Tuning a minibinder against a bacterial DUF448 protein

The target is a bacterial DUF448 domain-containing protein: MGKGKDHIPIRTCISCGVKRGKRELSRLVVNGKGQLIRDDEGKRHGRGAYVCKTKSCREQLSKNKRIRSRFRTEKAVIISPDLWEE

The starting design is a 92-residue minibinder: MNLIDAVKKELSEKEIEKVLKKEYGITDKNDIRDVVYELLDGIKMKKKGKKFIPTKDDKELLKNILLDALGYKMSEKEVEKFIDLIYKELNN

Computed backbone of the complex, before any changes:
């Protein structure tokens, strides 16, 4: 079972709802401290959410009412200033 | 075995991972984790006799992952129906 070279995995941005190639999105997880972190290397455990790399979609995360339900957590998800640090 | 059977039998994390790899050809570790954690949360609620209500974000991610794996032989609508059956079994 293999995906051909012409098959590009598609994911949906949690902020804007647009479908993009998986590599055009950042995968986010919540760590054990409730902090939202990036999973750039594909090594982080846990449920993921995908978000466009645009400033608009990144900024919308702090106002996104669906984040807690996406990660199935009762507590507020902590979005630190350094989440998007390059 | 398919994922509906995996839910019905209330398989463990490792058993579900094996099903995803062997029966669905899903090898991307993030995709395995996203499916596994959704199903494990659902199985946990099923064991408690509680409803596990999916959000549209949950269904969308699962649909995208399953289309990656099954899209060569299943339409988007067929995958959506399969996902609905998975959740139906979780809420038996």
């Amino acid at each position: 079972m293999g995906k051909g070279k012409d098959h590009i995995p598609i994911r949906t941005c949690i902020s804007c709802g647009v479908k993009r190639g998986k590599r055009e999105l950042s995968r986010l997880v919540v760590n054990g401290k409730g902090q939202l972190i990036r999973d750039d290397e594909g090594k982080r455990h846990g449920r993921g959410a995908y978000v466009c790399k645009t400033k608009s979609c990144r900024e919308q995360l702090s106002k996104n009412k669906r984040i807690r339900s996406r990660f199935r957590t009762e507590k507020a998800v902590i979005i630190s200033p350094d989440l998007w640090e390059e | 075995m398919n994922l509906i059977d995996a839910v019905k039998k209330e398989l463990s994390e490792k058993e579900i991972e094996k099903v995803l790899k062997k029966e669905y050809g899903i090898t991307d570790k993030n995709d395995i984790r996203d499916v596994v954690y959704e199903l494990l949360d659902g199985i946990k609620m099923k064991k408690k006799g509680k409803k596990f209500i999916p959000t549209k974000d949950d269904k969308e991610l699962l649909k995208n992952i399953l289309l990656d794996a099954l899209g060569y032989k299943m339409s988007e609508k067929e995958v959506e129906k399969f996902i609905d059956l998975i959740y139906k079994e979780l809420n038996n």

The target's site spans strands, loops and helices and is rich in positive side chains, including R11, K22, R27, R47, R66, R70 and R72. The binder faces it mainly with helices 3 and 4. All structures and effects of mutation here come from computer prediction, not experiment. Mutations are always in the binder, and each mutant is built on and compared with the best design so far.

Problem: What is the predicted effect of D34Y/D68R on recognition of the target?

Solution: Recognition is predicted to suffer badly. D34 in helix 3 and D68 in helix 4 form salt bridges with target R27 and R11, respectively. The mutant has no reliable pose, plausibly because it removes both acids and adds a positive charge near an arginine.

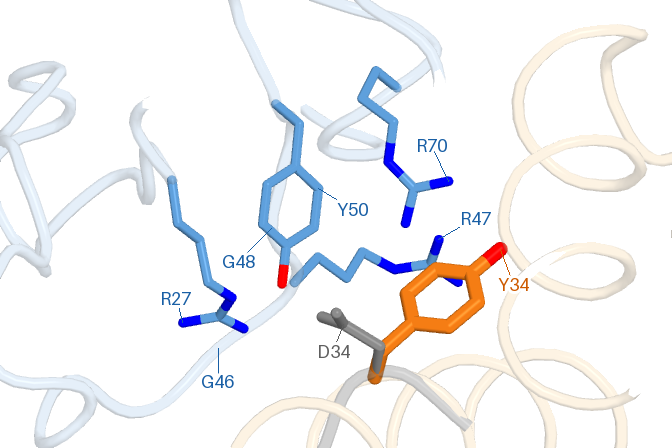
D34Y overlaid on the earlier pose near target R27 and G48, with the old side chain gray, the new one orange and target residues blue. Throughout, dashed lines are the polar contacts of just the one model drawn; only those that persist from model to model count as bonds in the text.

Problem: Suppose Y24F/D28L/Y37W were present. Would the model expect a poorer binder?

Solution: Yes, a much poorer one, with no dependable placement. Y24 makes no steady contact, but loop residue D28 pairs with target K22, which leucine cannot do. Y37 in helix 3 rests against target G46, where tryptophan may be too bulky.

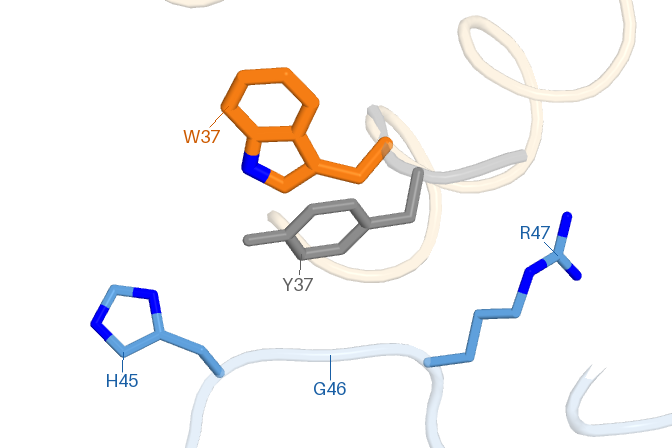
Y37W overlaid on the earlier pose, beside target H45, G46 and R47.

Problem: True or false: D34N/F52L would outperform the best design so far in predicted binding.

Solution: False, it would fall far behind. Asparagine keeps the shape of D34 but lacks the charge that attracts target R27. Leucine removes the loop's aromatic ring from target R72. Either loss could explain why no trustworthy complex emerges.

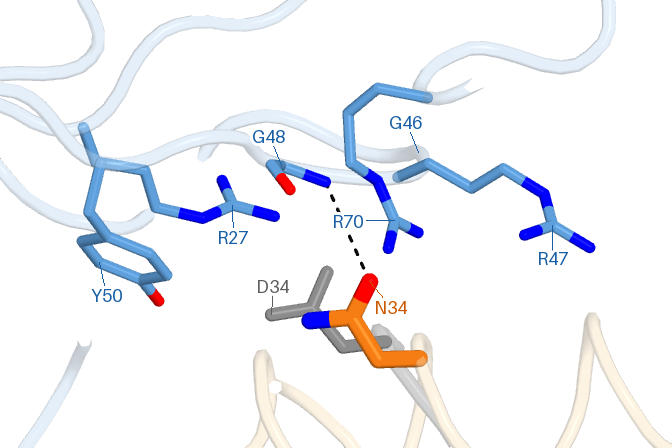
D34N near target R27, G48 and Y50.

Problem: Any predicted binding penalty from Y37Q/E38Y/N64Y?

Solution: Yes, a large one. E38 in helix 3 bridges target R47 and R72, while N64 in helix 4 touches target I10 and hydrogen-bonds to T12. Large neutral rings replace both, and position 37 loses its own ring. The pose becomes uncertain, and no single culprit stands out.

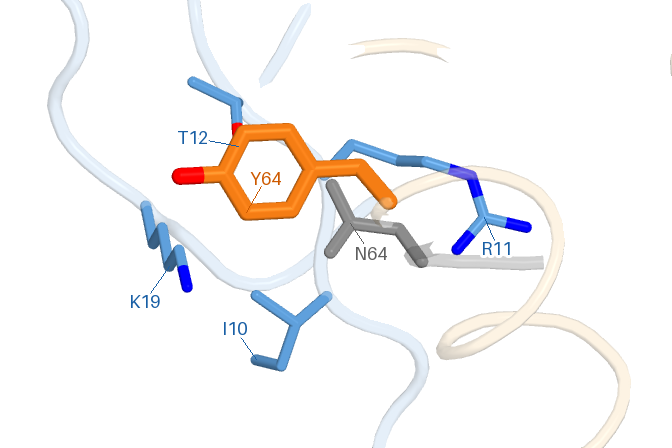
N64Y overlaid on the earlier pose, beside target I10 and T12.

Problem: How does predicted binding shift, if at all, with R33S/E38Y/F52Y?

Solution: It shifts downward, leaving no clear pose. R33 in helix 3 hydrogen-bonds to the backbone of target G42, probably beyond serine's reach, and E38 again loses its charge. Any effect of F52Y is hidden among these changes.

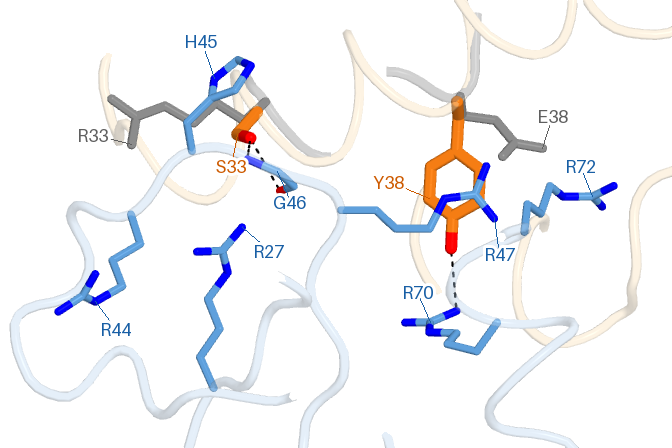
R33S and E38Y near target H45, R47 and R72.

Problem: Is D34K/D57Q predicted to bind less or more avidly than the best design so far?

Solution: Far less avidly. Lysine puts a positive charge opposite target R27, and glutamine gives up the salt bridge from helix 4 to target R66. Repulsion and lost attraction could both underlie the unsettled pose.

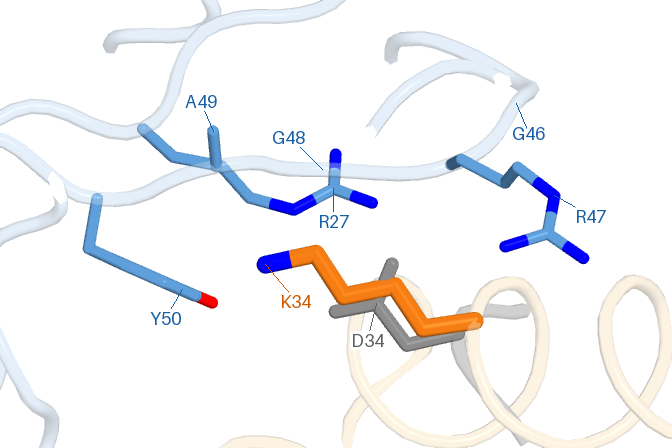
D34K overlaid on the earlier pose, near target R27 and G48.

Problem: What does N30K/D34Y/E76L do to predicted recognition?

Solution: It suffers greatly, and the binder's placement is unresolved. N30 in helix 3 lies against target R27 and G42, so this mutant adds a positive charge near R27 while removing its acidic partner. E76 in helix 5 only grazes target K19 and seems less important.

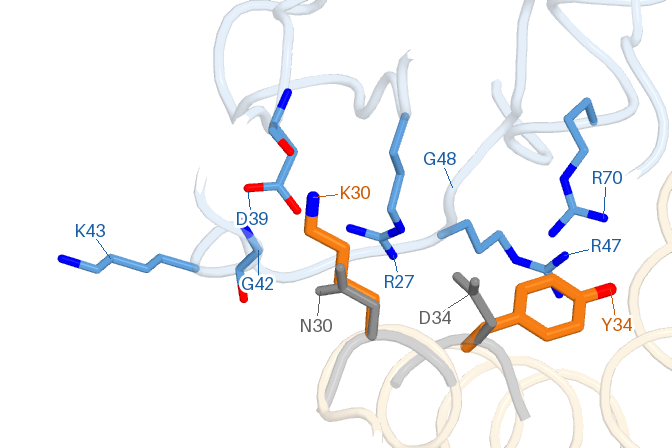
N30K and D34Y overlaid on the earlier pose, near target R27 and G42.

Problem: Suppose the binder carried D34I/D57E/D68W. Would predicted binding be poorer?

Solution: Yes, far poorer, with no credible docking. D57E keeps its charge, but hydrophobic residues replace the partners of target R27 and R11. Every mutant so far that removes the acid at 34 has done badly, though always alongside other mutations.

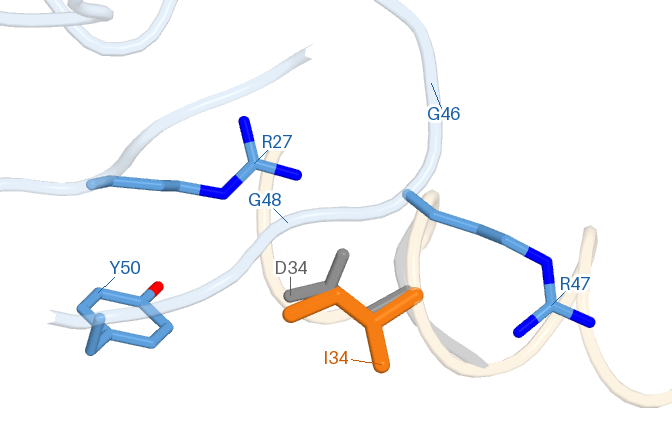
D34I overlaid on the earlier pose, near target R27, G48 and Y50.

Problem: True or false: N30S/D58T/E60Q would beat the best design so far in modelled binding.

Solution: False, it would underperform. In helix 4, D58 pairs with target R47, R70 and R72, and E60 with target K19. Both become neutral while position 30 shrinks. The pose is doubtful, and I suspect the loss of the well-connected D58.

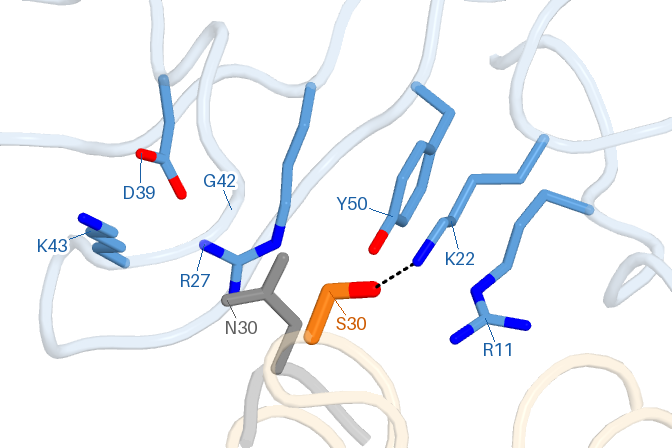
N30S near target K22, R27 and G42.

Problem: Does R33L/D41Q/K63W carry a predicted binding penalty?

Solution: Yes, it does. Replacing K63 in helix 4 removes a like charge near target K19, which might help. But leucine cannot make R33's hydrogen bond to target G42, and glutamine lacks D41's charge for target R47. No firm pose results.

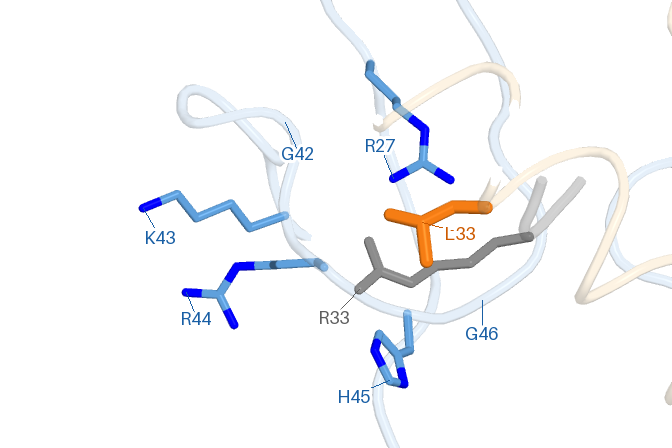
R33L beside target G42 and H45.

Problem: Which way, if any, does N30Q/V36I move predicted binding?

Solution: Sharply upward, making this the best design so far. The longer Q30 still lies against target R27 and G42, and adds hydrogen bonds to target K22 and the D39 backbone. Position 36, also in helix 3, has no steady target contact before or after, but could alter the binder's own packing, so the credit stays shared. Elsewhere, binder Y37 gains contact with target R47, while binder E38 loses its bridge to target R72.

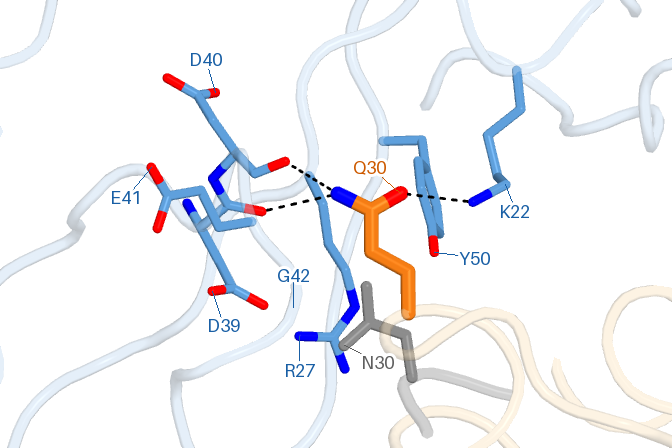
N30Q among target K22, R27, D39 and G42.

Problem: Would E13D/D28N/Y37H bind less or more avidly than the best design so far, as modelled?

Solution: Much less avidly, without a convincing pose. Y37 now hydrogen-bonds to target H45 and lies along the H45 to R47 stretch, which histidine may cover less well. D28N also removes the charge facing target K22. E13 in helix 2 only brushes target H45.

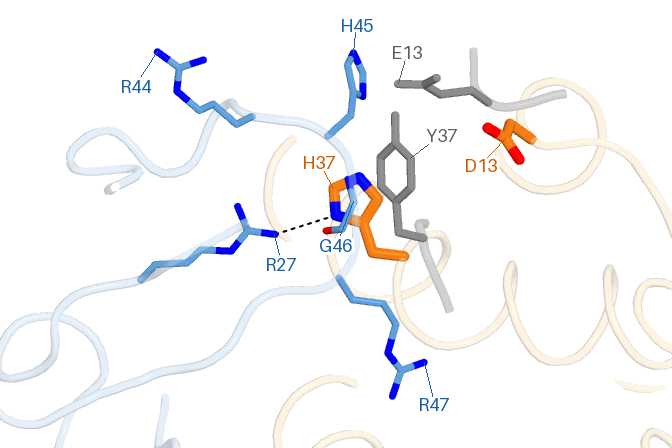
Y37H and E13D near target H45, G46 and R47.

Problem: How does Y37F/D57E affect predicted recognition?

Solution: Recognition suffers. F37 keeps the packing but, lacking a hydroxyl, loses the hydrogen bond to target H45. E57 keeps its charge yet no longer holds target R66, suggesting that length matters too. Binder R33 also loses its bond to target G42.

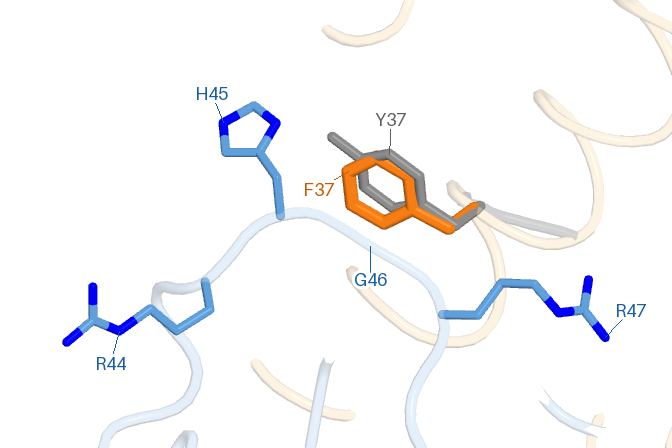
Y37F beside target H45, G46 and R47.

Problem: Suppose E38L/D57P were introduced. Would we expect a poorer binder?

Solution: Yes, a poorer one is predicted. The salt bridges to target R47 and R66 give way to glancing contacts, L38 with target R47 and P57 with target R70. Proline may also disturb helix 4, and binder R33 again lets go of target G42.

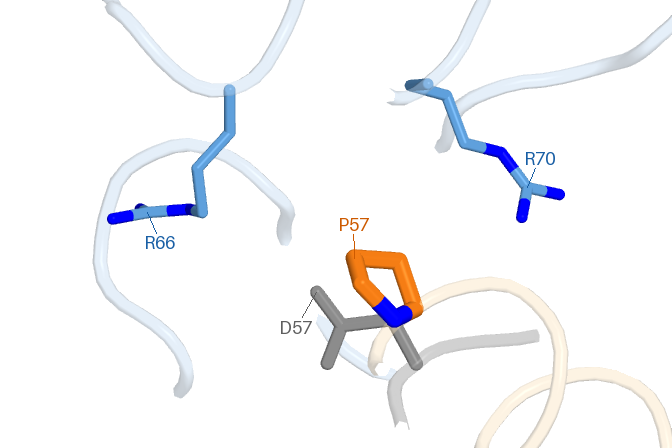
D57P near target R66 and R70.

Problem: True or false: E10D/F52Y/E60L would surpass the best design so far in computed binding.

Solution: True, and all three mutations carry forward. Y52 keeps its ring against target R72 and adds hydrogen bonds to target R47 and R72. L60 trades the salt bridge with target K19 for packing on target T12, while loop position 10 stays clear of the target. The new hydroxyl is an appealing explanation, though it is never tested alone. Binder Q30 loses its hydrogen bonds, so those appear dispensable here.

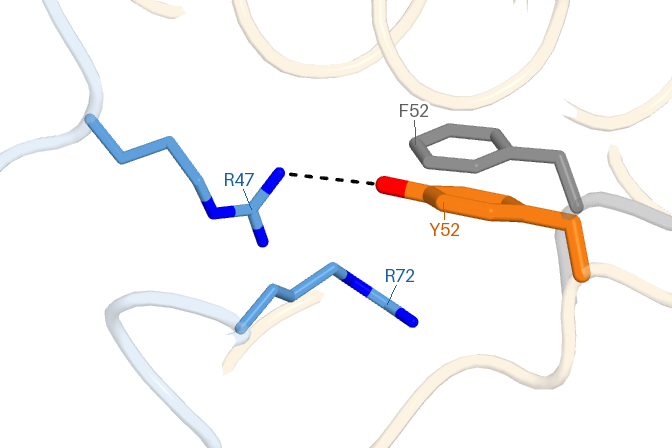
F52Y beside target R47 and R72.

Problem: Is there a predicted cost to binding from Y37D/Y52W/D58I?

Solution: Yes, a heavy one, and the pose becomes unreliable. Position 37 loses its ring, 52 its hydroxyl and 58 its charge. All three contact target R47, so the mutant may dismantle a whole cluster. An added acid at 37 does not make up for it.

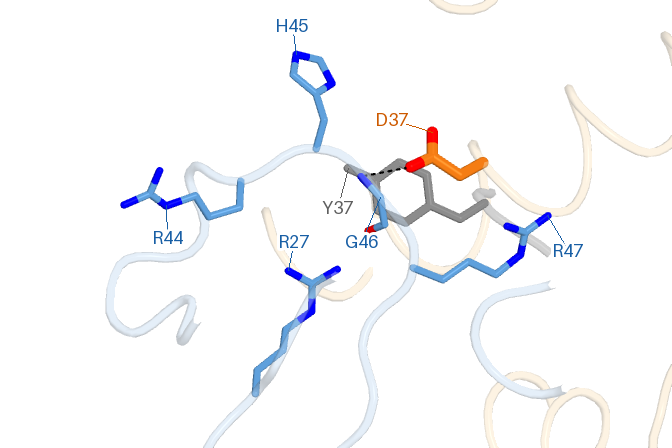
Y37D near target H45, G46 and R47.

Problem: Does predicted binding shift with K18E/L60E/D68S, and in which direction?

Solution: It shifts upward, and this becomes the best design so far. Restored E60 regains its salt bridge to target K19 and hydrogen-bonds to target T12, while binder N64 gains a bond to K19. S68 keeps the hydrogen bond that D68 now makes to target H7, with less packing. Position 18 in helix 2 makes no steady contact, though its charge reversal may suit so positive a target. The three effects cannot be separated.

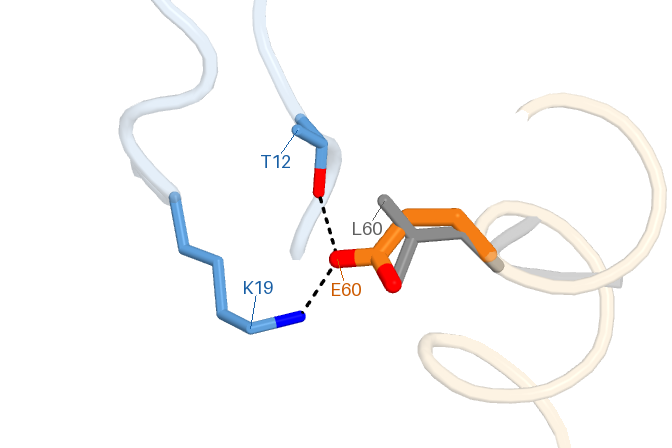
L60E beside target T12 and K19.

Problem: Is D34E/D58E/L61F expected to bind less or more avidly than the best design so far?

Solution: Less avidly, by the prediction. E34 keeps D34's links to target R11, R27 and Y50, and F61 in helix 4 extends its packing from target R11 to Y50 and R70. However, E58 loses target R70, and binder D57 loses packing on target R66. The larger side chains may shift the fit, but the contacts do not fully explain the drop.

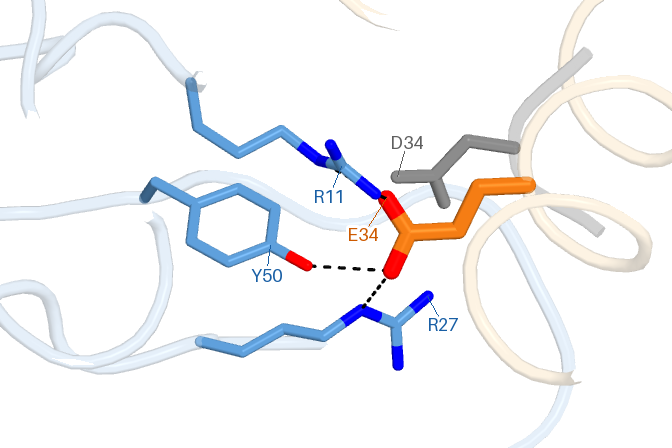
D34E beside target R11, R27 and Y50.

The overall best carries E10D/K18E/N30Q/V36I/F52Y/D68S and is predicted to bind far better than the start, with a confidently modelled interface: MNLIDAVKKDLSEKEIEEVLKKEYGITDKQDIRDVIYELLDGIKMKKKGKKYIPTKDDKELLKNILLSALGYKMSEKEVEKFIDLIYKELNN

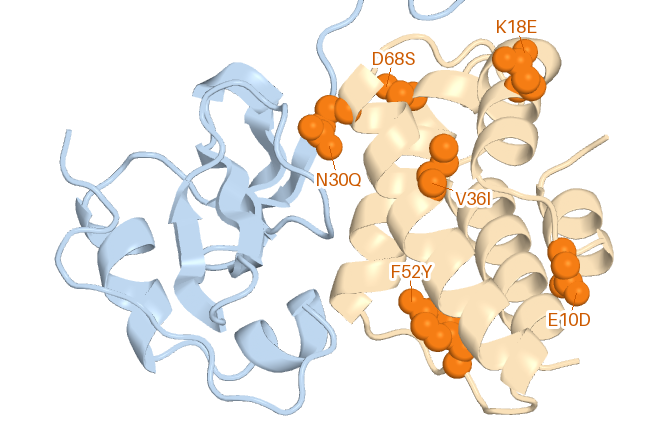
The final complex, with the target pale blue, the binder pale orange and side chains that differ from the start as orange spheres.

The predictions favor well-placed acids opposite this target's positive side chains. Binder D34 meets target R11 and R27, and binder D58 meets target R47, R70 and R72. Around them, binder D28, D31, E38, D41, D57 and E60 pair with target K22, R11, R47, R47, R66 and K19, respectively. Aspartate looks preferable at 34, 57 and 58, since mutants with glutamate there fare worse.

They also favor tyrosines at binder positions 37 and 52, which both pack and hydrogen-bond, along the target's H45 to R47 loop and at its R72. Binder Q30, adopted with I36, rests against target K22 and R27, while binder R33 and N64 supply hydrogen bonds. Position 68 accepts a small, polar serine.

The changes to avoid, as modelled, are stripping the central acids, placing positive charges opposite target arginines and replacing either tyrosine. Every mutant combines several mutations, so these preferences are inferences from the pattern as a whole.